# A nanobody interface on a PIN family protein

The surface covered by this nanobody combines strands, loops and helices, with aromatic side chains lying among charged ones. It belongs to a putative toxin-antitoxin system toxin component of the PIN family from Kroppenstedtia eburnea.

Target sequence: MSENQFRVLVDTSALISAMLFRGESRKFLETILEKHRLVLSTFIISETSRVVAKKFPDQLGFWDRQLSQMSFELVYTPEDFSQLDLPQIRDENDLPILASAVISQPDLIVTGDKDFKSPEIQEYFAIYTPGEFLRFFESEE

Starting nanobody (VHH): QVQLQESGGGLVQPGGSLRLSCAASGSISDIIKMGWYRQPPGKQREWVATIIRKGRTFYADSVKGRFAISRDNAKNTVYLQMNDLKPEDTAVYYCNAVAEDYPSWGQGTQVTVSS

The two are predicted to dock like this:
Amino acid sequence: MSENQFRVLVDTSALISAMLFRGESRKFLETILEKHRLVLSTFIISETSRVVAKKFPDQLGFWDRQLSQMSFELVYTPEDFSQLDLPQIRDENDLPILASAVISQPDLIVTGDKDFKSPEIQEYFAIYTPGEFLRFFESEE
Amino acid sequence: QVQLQESGGGLVQPGGSLRLSCAASGSISDIIKMGWYRQPPGKQREWVATIIRKGRTFYADSVKGRFAISRDNAKNTVYLQMNDLKPEDTAVYYCNAVAEDYPSWGQGTQVTVSS
């Protein structure tokens, strides 16, 4: 088991990009799976599956197989956010992801969404794009 | 980078208490949050508690009401007060710090709860 294992939450778009496409978008996920602990919430799983079914239907079988074979920590996304005292975020569609992170307190969040880089959210979490994650964590090898 | 040094572990009887300390040094101005994880014998490391820069605290369900995380900013030290200890709390406890550039782990301190 790695001495430097971190819990890393990956948002919906970053997960889809990494699982369905090759190259650098895939590499950050492989690093998490090999050296760290992937954290996914119930919202992230359902939302990524919905998007894949709609936009990449020919790949849904592959998606389901890959997801069932990955090792990850599952966190439940609450249905009601009103009791969580969440930091403000501009796009309300990001609230389920933010709620999942607040409840589970991952060490890192990987997302390409610039709305997560607001000062209010950065008081809670270190936020990396996939490229930033690779740069920092590969250079620390 | 941030360096972390845990202390305060030991052997304690069930129902007893311990206070763990985690002193941070290095690039401490960049720390967003600090916390504690534990690795029970033969199990994966699990999250225990977190304190963010503004002082808000979060706990895993298994320790709520028994453990309290706190911070002394003057000493750059985070504490885990563990009360009503049970045999299942036996683990190596690791301090963790998340900074903008890279998260860090301490070396761990052993807590053993046994009669």
């Amino acid at each position: 088991m790695s001495e430097n294992q971190f819990r890393v939450l990956v948002d919906t778009s970053a997960l889809i990009s990494a699982m369905l496409f090759r190259g650098e978008s895939r590499k950050f996920l492989e690093t998490i799976l090999e050296k760290h602990r992937l954290v996914l919430s119930t919202f992230i799983i359902s939302e990524t599956s919905r998007v894949v079914a709609k936009k990449f239907p020919d790949q849904l079988g592959f998606w389901d197989r890959q997801l069932s074979q990955m090792s990850f920590e599952l966190v439940y996304t609450p249905e009601d956010f009103s009791q969580l005292d969440l930091p403000q975020i501009r796009d309300e569609n990001d609230l389920p992801i933010l709620a999942s992170a607040v409840i589970s307190q991952p060490d890192l969040i990987v997302t390409g969404d610039k709305d997560f880089k607001s000062p209010e959210i950065q008081e809670y979490f270190a936020i990396y794009t996939p490229g930033e994650f690779l740069r920092f964590f590969e250079s620390e090898e | 980078q941030v360096q972390l040094q845990e202390s305060g572990g030991g052997l304690v009887q069930p129902g007893g208490s311990l206070r763990l300390s985690c002193a941070a040094s290095g690039s401490i101005s960049d720390i967003i949050k600090m916390g504690w994880y534990r690795q029970p014998p033969g199990k994966q490391r699990e999250w225990v508690a977190t304190i963010i820069r503004k002082g808000r605290t979060f706990y895993a369900d298994s320790v709520k009401g028994r453990f309290a995380i706190s911070r002394d900013n003057a000493k750059n030290t985070v504490y885990l007060q563990m009360n009503d200890l049970k045999p299942e709390d036996t683990a190596v406890y690791y301090c963790n710090a998340v900074a903008e550039d890279y998260p860090s782990w301490g070396q761990g301190t052993q807590v053993t709860v046994s009669s």

All structures and outcomes here are computed, not measured. Numbering runs sequentially along each chain and follows no antibody scheme. Each step mutates the running best and is compared with it.

## The CDR3 contact with target Phe6

Step 1 puts leucine in place of Pro103, a CDR3 residue resting against target Phe6 and Phe137. The variant scores far above the starting design and becomes the running best. Leucine keeps both partners and also reaches target Asp107 and Leu108. The gain may come from supplying an aliphatic side chain without proline's backbone restraint.

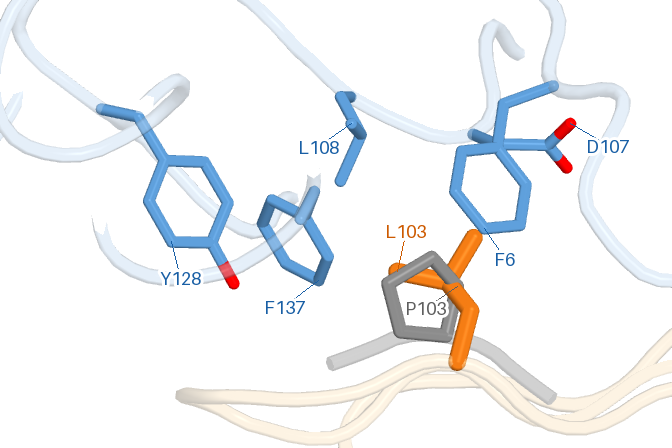
Leucine (orange) in place of binder Pro103 (gray), with target Phe6, Asp107, Leu108 and Phe137 in blue. Each close-up shows one of several predicted models, with close polar atoms joined by dashes; the text counts only contacts that most of the models share.

Step 2 tries isoleucine in place of Leu103, which touches target Phe6, Asp107, Leu108 and Phe137. The two designs score about level, and leucine stays. Isoleucine retains only Phe6, suggesting that leucine's wider reach is not the main source of its advantage over proline.

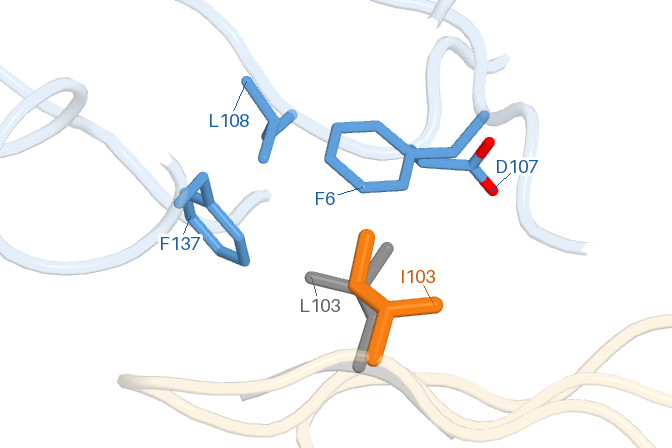
Isoleucine in place of binder Leu103, with target Phe6, Asp107, Leu108 and Phe137.

## The loops facing target Asp85, Tyr124 and Tyr128

Step 3 introduces asparagine in place of Ile52, which lies in CDR2 against target Tyr124. The mutation is predicted to weaken binding greatly and is dropped. Asparagine only grazes the ring, and binder Ile32, Lys54 and Arg56 also lose contacts. One possible cause is that the amide gives up water without finding a hydrogen-bond partner.

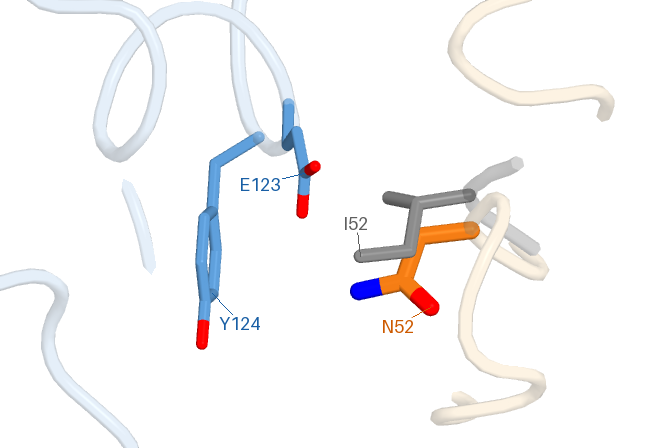
Asparagine in place of binder Ile52, beside target Glu123 and Tyr124.

Step 4 sets glycine in place of Ala99, a CDR3 residue in marginal contact with target Ala126 and Tyr128. The variant is inferior by the score, so alanine remains. Glycine makes a backbone hydrogen bond to Tyr128, while contacts elsewhere are both gained and lost. Added loop flexibility may cost more than this bond returns.

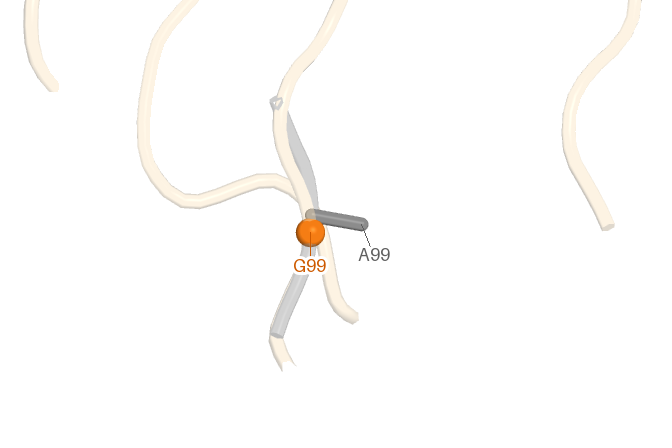
Glycine in place of binder Ala99, with no target residue near enough to be drawn.

Step 5 puts tyrosine in place of Arg56. This CDR2 arginine lies against target Asp85, forms a salt bridge with it, and hydrogen-bonds to target Tyr124 and the backbone of Leu84 and Asp85. The calculation disfavors the mutation, and it is discarded. Tyrosine touches Asp85 and Tyr124 but makes none of those polar bonds, which probably accounts for the decline.

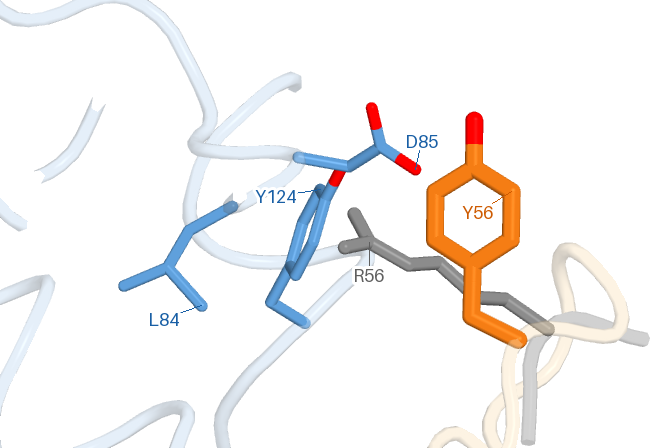
Tyrosine in place of binder Arg56, with target Leu84, Asp85 and Tyr124.

Step 6 tests lysine in place of Arg56, within the same polar network. Predicted binding is essentially unchanged, and arginine is kept. Lysine preserves the salt bridge to target Asp85 and the hydrogen bond to Tyr124, but not the backbone bonds. A positive, hydrogen-donating tip therefore seems to be the useful feature.

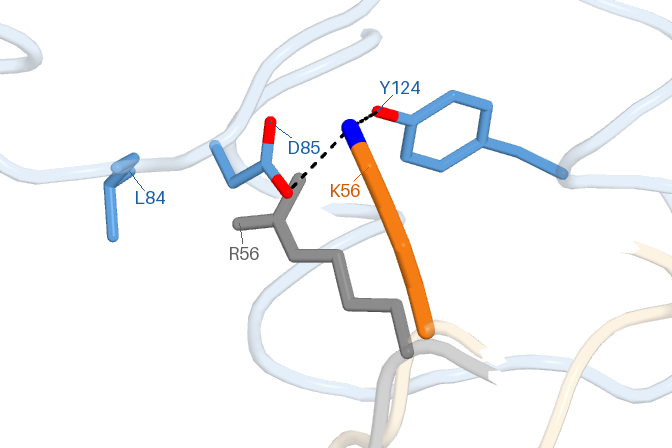
Lysine in place of binder Arg56, with target Leu84, Asp85 and Tyr124.

Step 7 introduces glycine in place of Glu100, whose backbone hydrogen-bonds from CDR3 to target Tyr128. The variant scores below the running best and is set aside. That bond survives, but binder Leu103 loses contact with target Leu108 and Phe137. A looser loop may position its other residues less well.

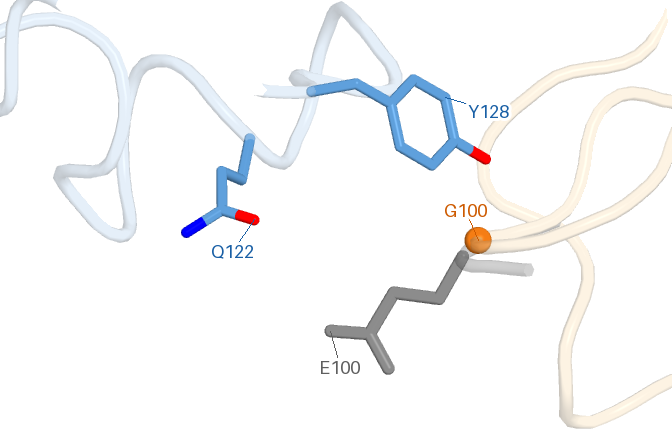
Glycine in place of binder Glu100, near target Gln122 and Tyr128.

## Basic side chains in CDR1 and CDR2

Step 8 sets isoleucine in place of Lys33, a CDR1 residue that hydrogen-bonds to target Gln105 and the backbone of Pro106. The mutation is predicted to destabilize the complex severely, and lysine stays. The variant cannot be placed reliably on the target, so its contacts are unknown. Isoleucine's side chain cannot donate hydrogen bonds, and a polar anchor is plausibly lost.

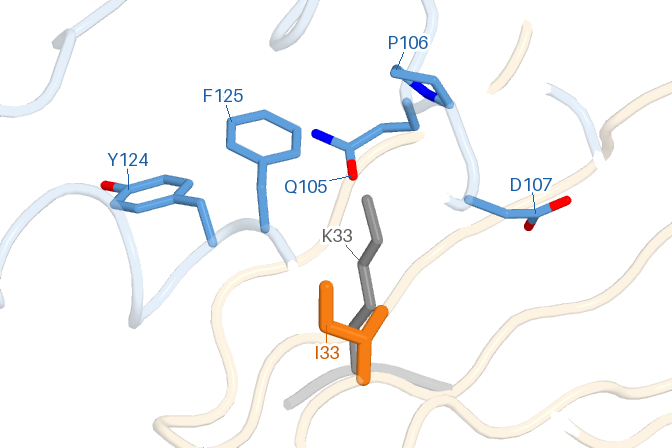
Isoleucine in place of binder Lys33, overlaid on the earlier design's pose, with target Gln105, Pro106 and Asp107.

Step 9 tries asparagine in place of Arg53, which forms a salt bridge from CDR2 to target Glu123. The variant is far inferior by the score and is not retained. Asparagine finds no lasting partner, and contacts from binder Ile32 to target Phe125 and from binder Trp105 to target Phe6 disappear. The lost charge may matter, but binder Lys54 takes over the salt bridge, so the contacts do not fully explain so large a drop.

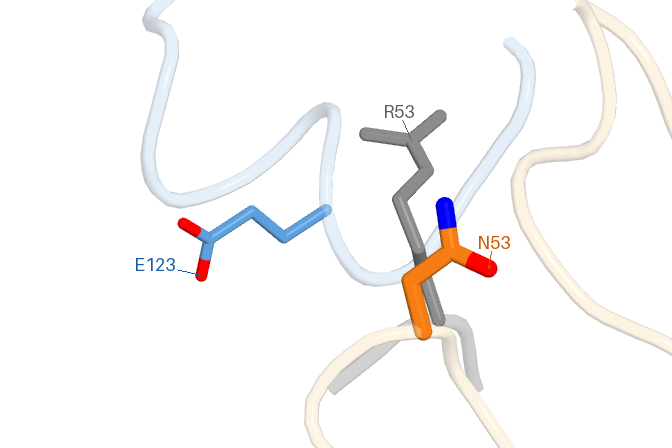
Asparagine in place of binder Arg53, with target Glu123.

## From target Val102 to Phe137

Step 10 combines phenylalanine in place of Ile31, tyrosine in place of Phe58 and glutamate in place of Asp101. In CDR1, Ile31 has no consistent target contact; in CDR2, Phe58 lies against target Val102, Gln105 and Tyr124; in CDR3, Asp101 touches target Phe136. The calculation favors the combination, and all three mutations enter the running best.

Phe31 still lacks a partner, Tyr58 keeps Val102 and Gln105, and Glu101 stays on Phe136. Binder Lys33 gains contact with target Asp107, while the salt bridge from binder Arg53 is lost and so appears dispensable. These contacts offer no clear explanation, and no single mutation can be credited.

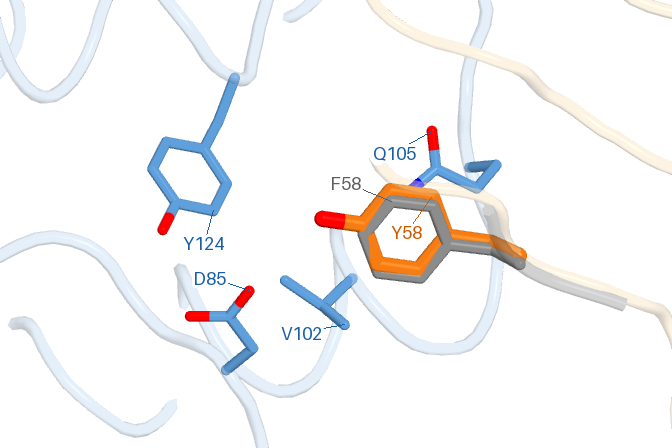
Tyrosine in place of binder Phe58, with target Val102, Gln105 and Tyr124.

Step 11 pairs leucine in place of Ile32 with phenylalanine in place of Leu103. The old residues touch target Ala126 and target Phe6 and Asp107, respectively. The pair scores far below the running best and is dropped. Leu32 keeps Ala126 and Phe103 adds target Leu108 and Phe137, but binder Tyr37 loses its hydrogen bond to target Arg7. Either new shape could disturb the fit despite the broader contact.

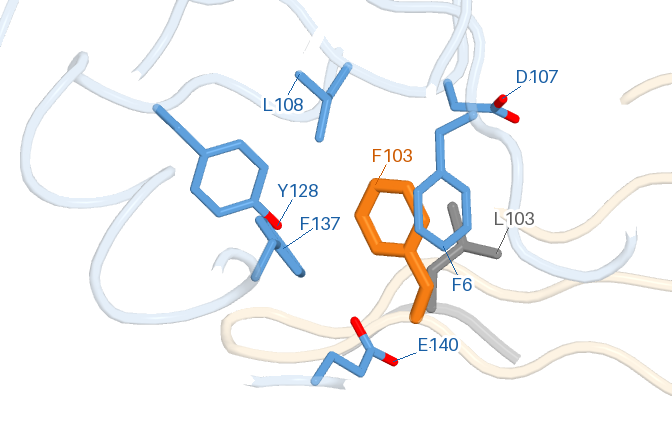
Phenylalanine in place of binder Leu103, with target Phe6, Asp107, Leu108 and Phe137.

Step 12 puts asparagine in place of Tyr58, whose ring rests on target Val102 and Gln105. The mutation is predicted to weaken binding, so tyrosine remains. Asparagine holds only Gln105. Although contacts form elsewhere, binder framework residues Tyr37, Arg45 and Trp47 lose interactions, suggesting that a ring here helps seat the nanobody.

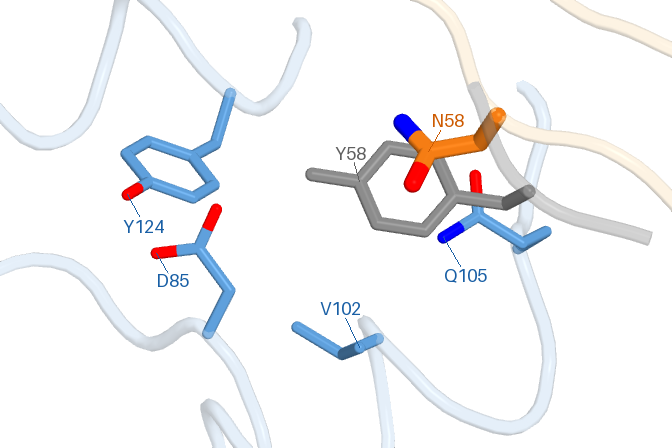
Asparagine in place of binder Tyr58, with target Val102, Gln105 and Tyr124.

Step 13 combines threonine in place of Ile32, tyrosine in place of Ile52 and phenylalanine in place of Val98. The isoleucines touch target Ala126 and Tyr124, respectively, while Val98 of CDR3 skims target Asp107, Leu108, Ala126 and Tyr128. The set is strongly disfavored by the calculation and is discarded. No dependable arrangement of the complex emerges. The two new rings may crowd the interface, but the individual effects cannot be separated.

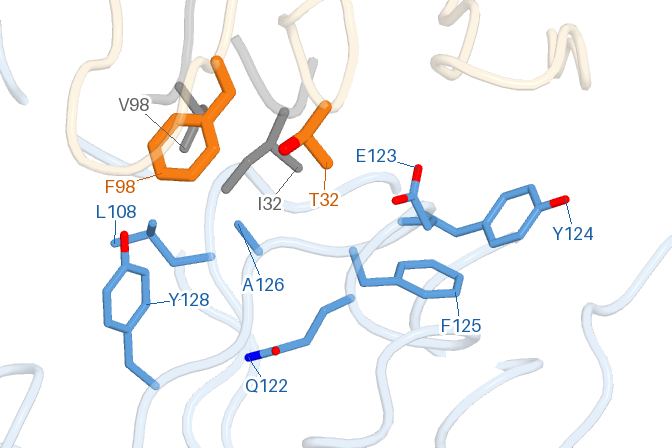
Phenylalanine in place of binder Val98 and threonine in place of binder Ile32, with target Leu108, Tyr124, Ala126 and Tyr128.

## The CDR2 and CDR3 sides of the site

Step 14 introduces threonine in place of Ile52, which touches target Tyr124, and arginine in place of Glu100, whose backbone bonds to target Tyr128. The pair is predicted to stabilize the complex and is carried forward.

Thr52 only brushes target Glu123 and Tyr124, so close packing there is apparently not essential. Arg100 keeps the backbone bond, lies along Tyr128, hydrogen-bonds to the backbone of target Ile127 and forms a salt bridge with target Glu132. These gains may outweigh repulsion from nearby target Lys117, although neither mutation is tested alone.

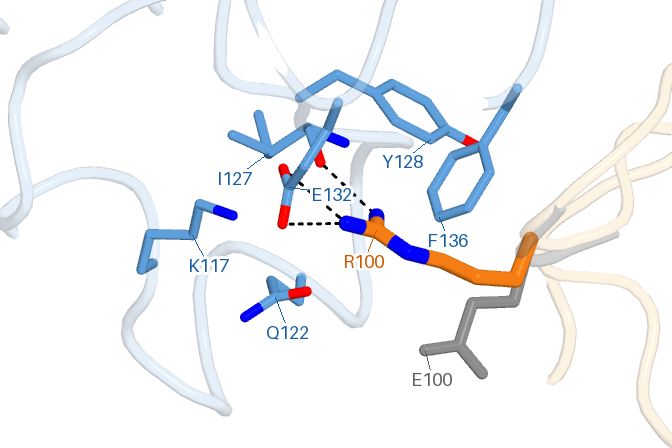
Arginine in place of binder Glu100, with target Lys117, Ile127, Tyr128 and Glu132.

Step 15 sets leucine in place of Thr52, which lightly contacts target Glu123 and Tyr124, and tyrosine in place of Glu101, which rests on target Phe136. The variant is inferior by the score, and neither mutation is kept. Leucine restores packing against Tyr124 and tyrosine stays on Phe136, so the contacts leave the decline unexplained.

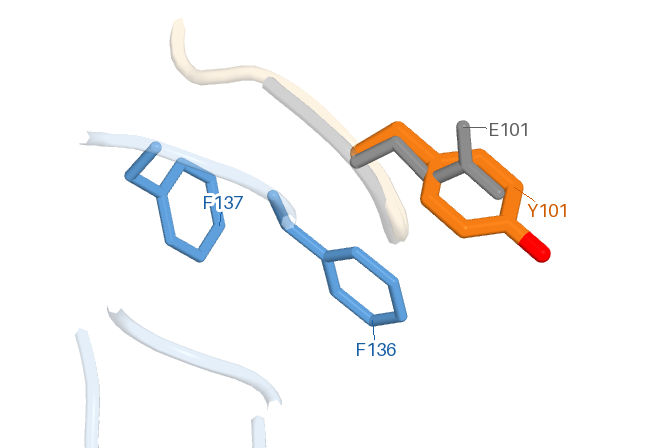
Tyrosine in place of binder Glu101, beside target Phe136 and Phe137.

Step 16 tries histidine in place of Tyr58, which contacts target Val102 and Gln105. The variant scores on a par with the running best, which keeps tyrosine. Histidine gives up Val102 but lies against Gln105 and hydrogen-bonds to it. Its ring and this bond may supply what asparagine does not.

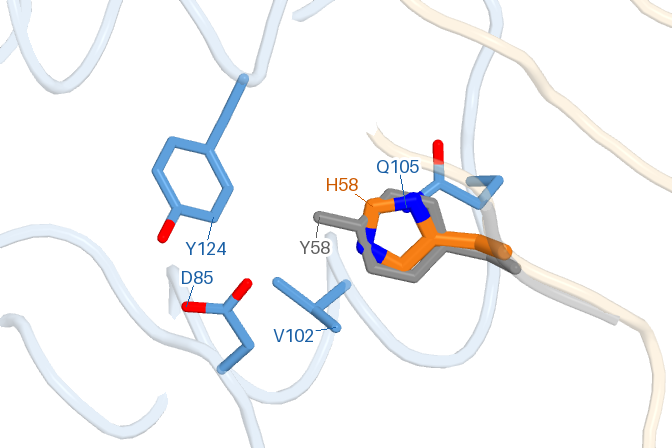
Histidine in place of binder Tyr58, with target Val102, Gln105 and Tyr124.

## The whole interface

The best design overall comes from step 14. It carries Phe31, Thr52, Tyr58, Arg100, Glu101 and Leu103, scores far above the start, and has a confidently predicted interface.

Final sequence: QVQLQESGGGLVQPGGSLRLSCAASGSISDFIKMGWYRQPPGKQREWVATITRKGRTYYADSVKGRFAISRDNAKNTVYLQMNDLKPEDTAVYYCNAVAREYLSWGQGTQVTVSS

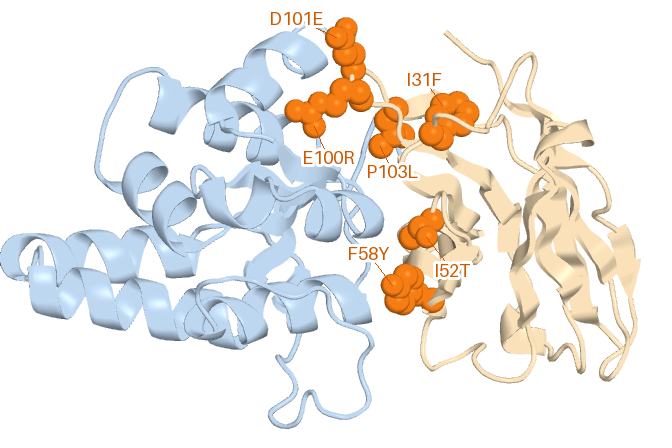
The final complex, with the target pale blue, the binder pale orange and side chains that differ from the start as orange spheres.

The predictions favor a binder with several basic side chains: Lys33 at target Pro106 and Asp107, arginine or lysine at position 56 for target Asp85, and Arg53, whose role is unclear. They also favor Arg100, reaching target Tyr128 and Glu132, when paired with Thr52. Binder position 103 does well with leucine or isoleucine against target Phe6, and position 58 with an aromatic ring against target Gln105. Framework Tyr37, Arg45, Trp47 and Trp105 contribute modelled contacts but are never varied.

The predictions disfavor glycine at binder position 99 or 100, asparagine at 52, 53 or 58, isoleucine at 33 and tyrosine at 56. New aromatic rings at 52, 98, 101 and 103 also warrant caution, though each is disfavored only in combination with other mutations.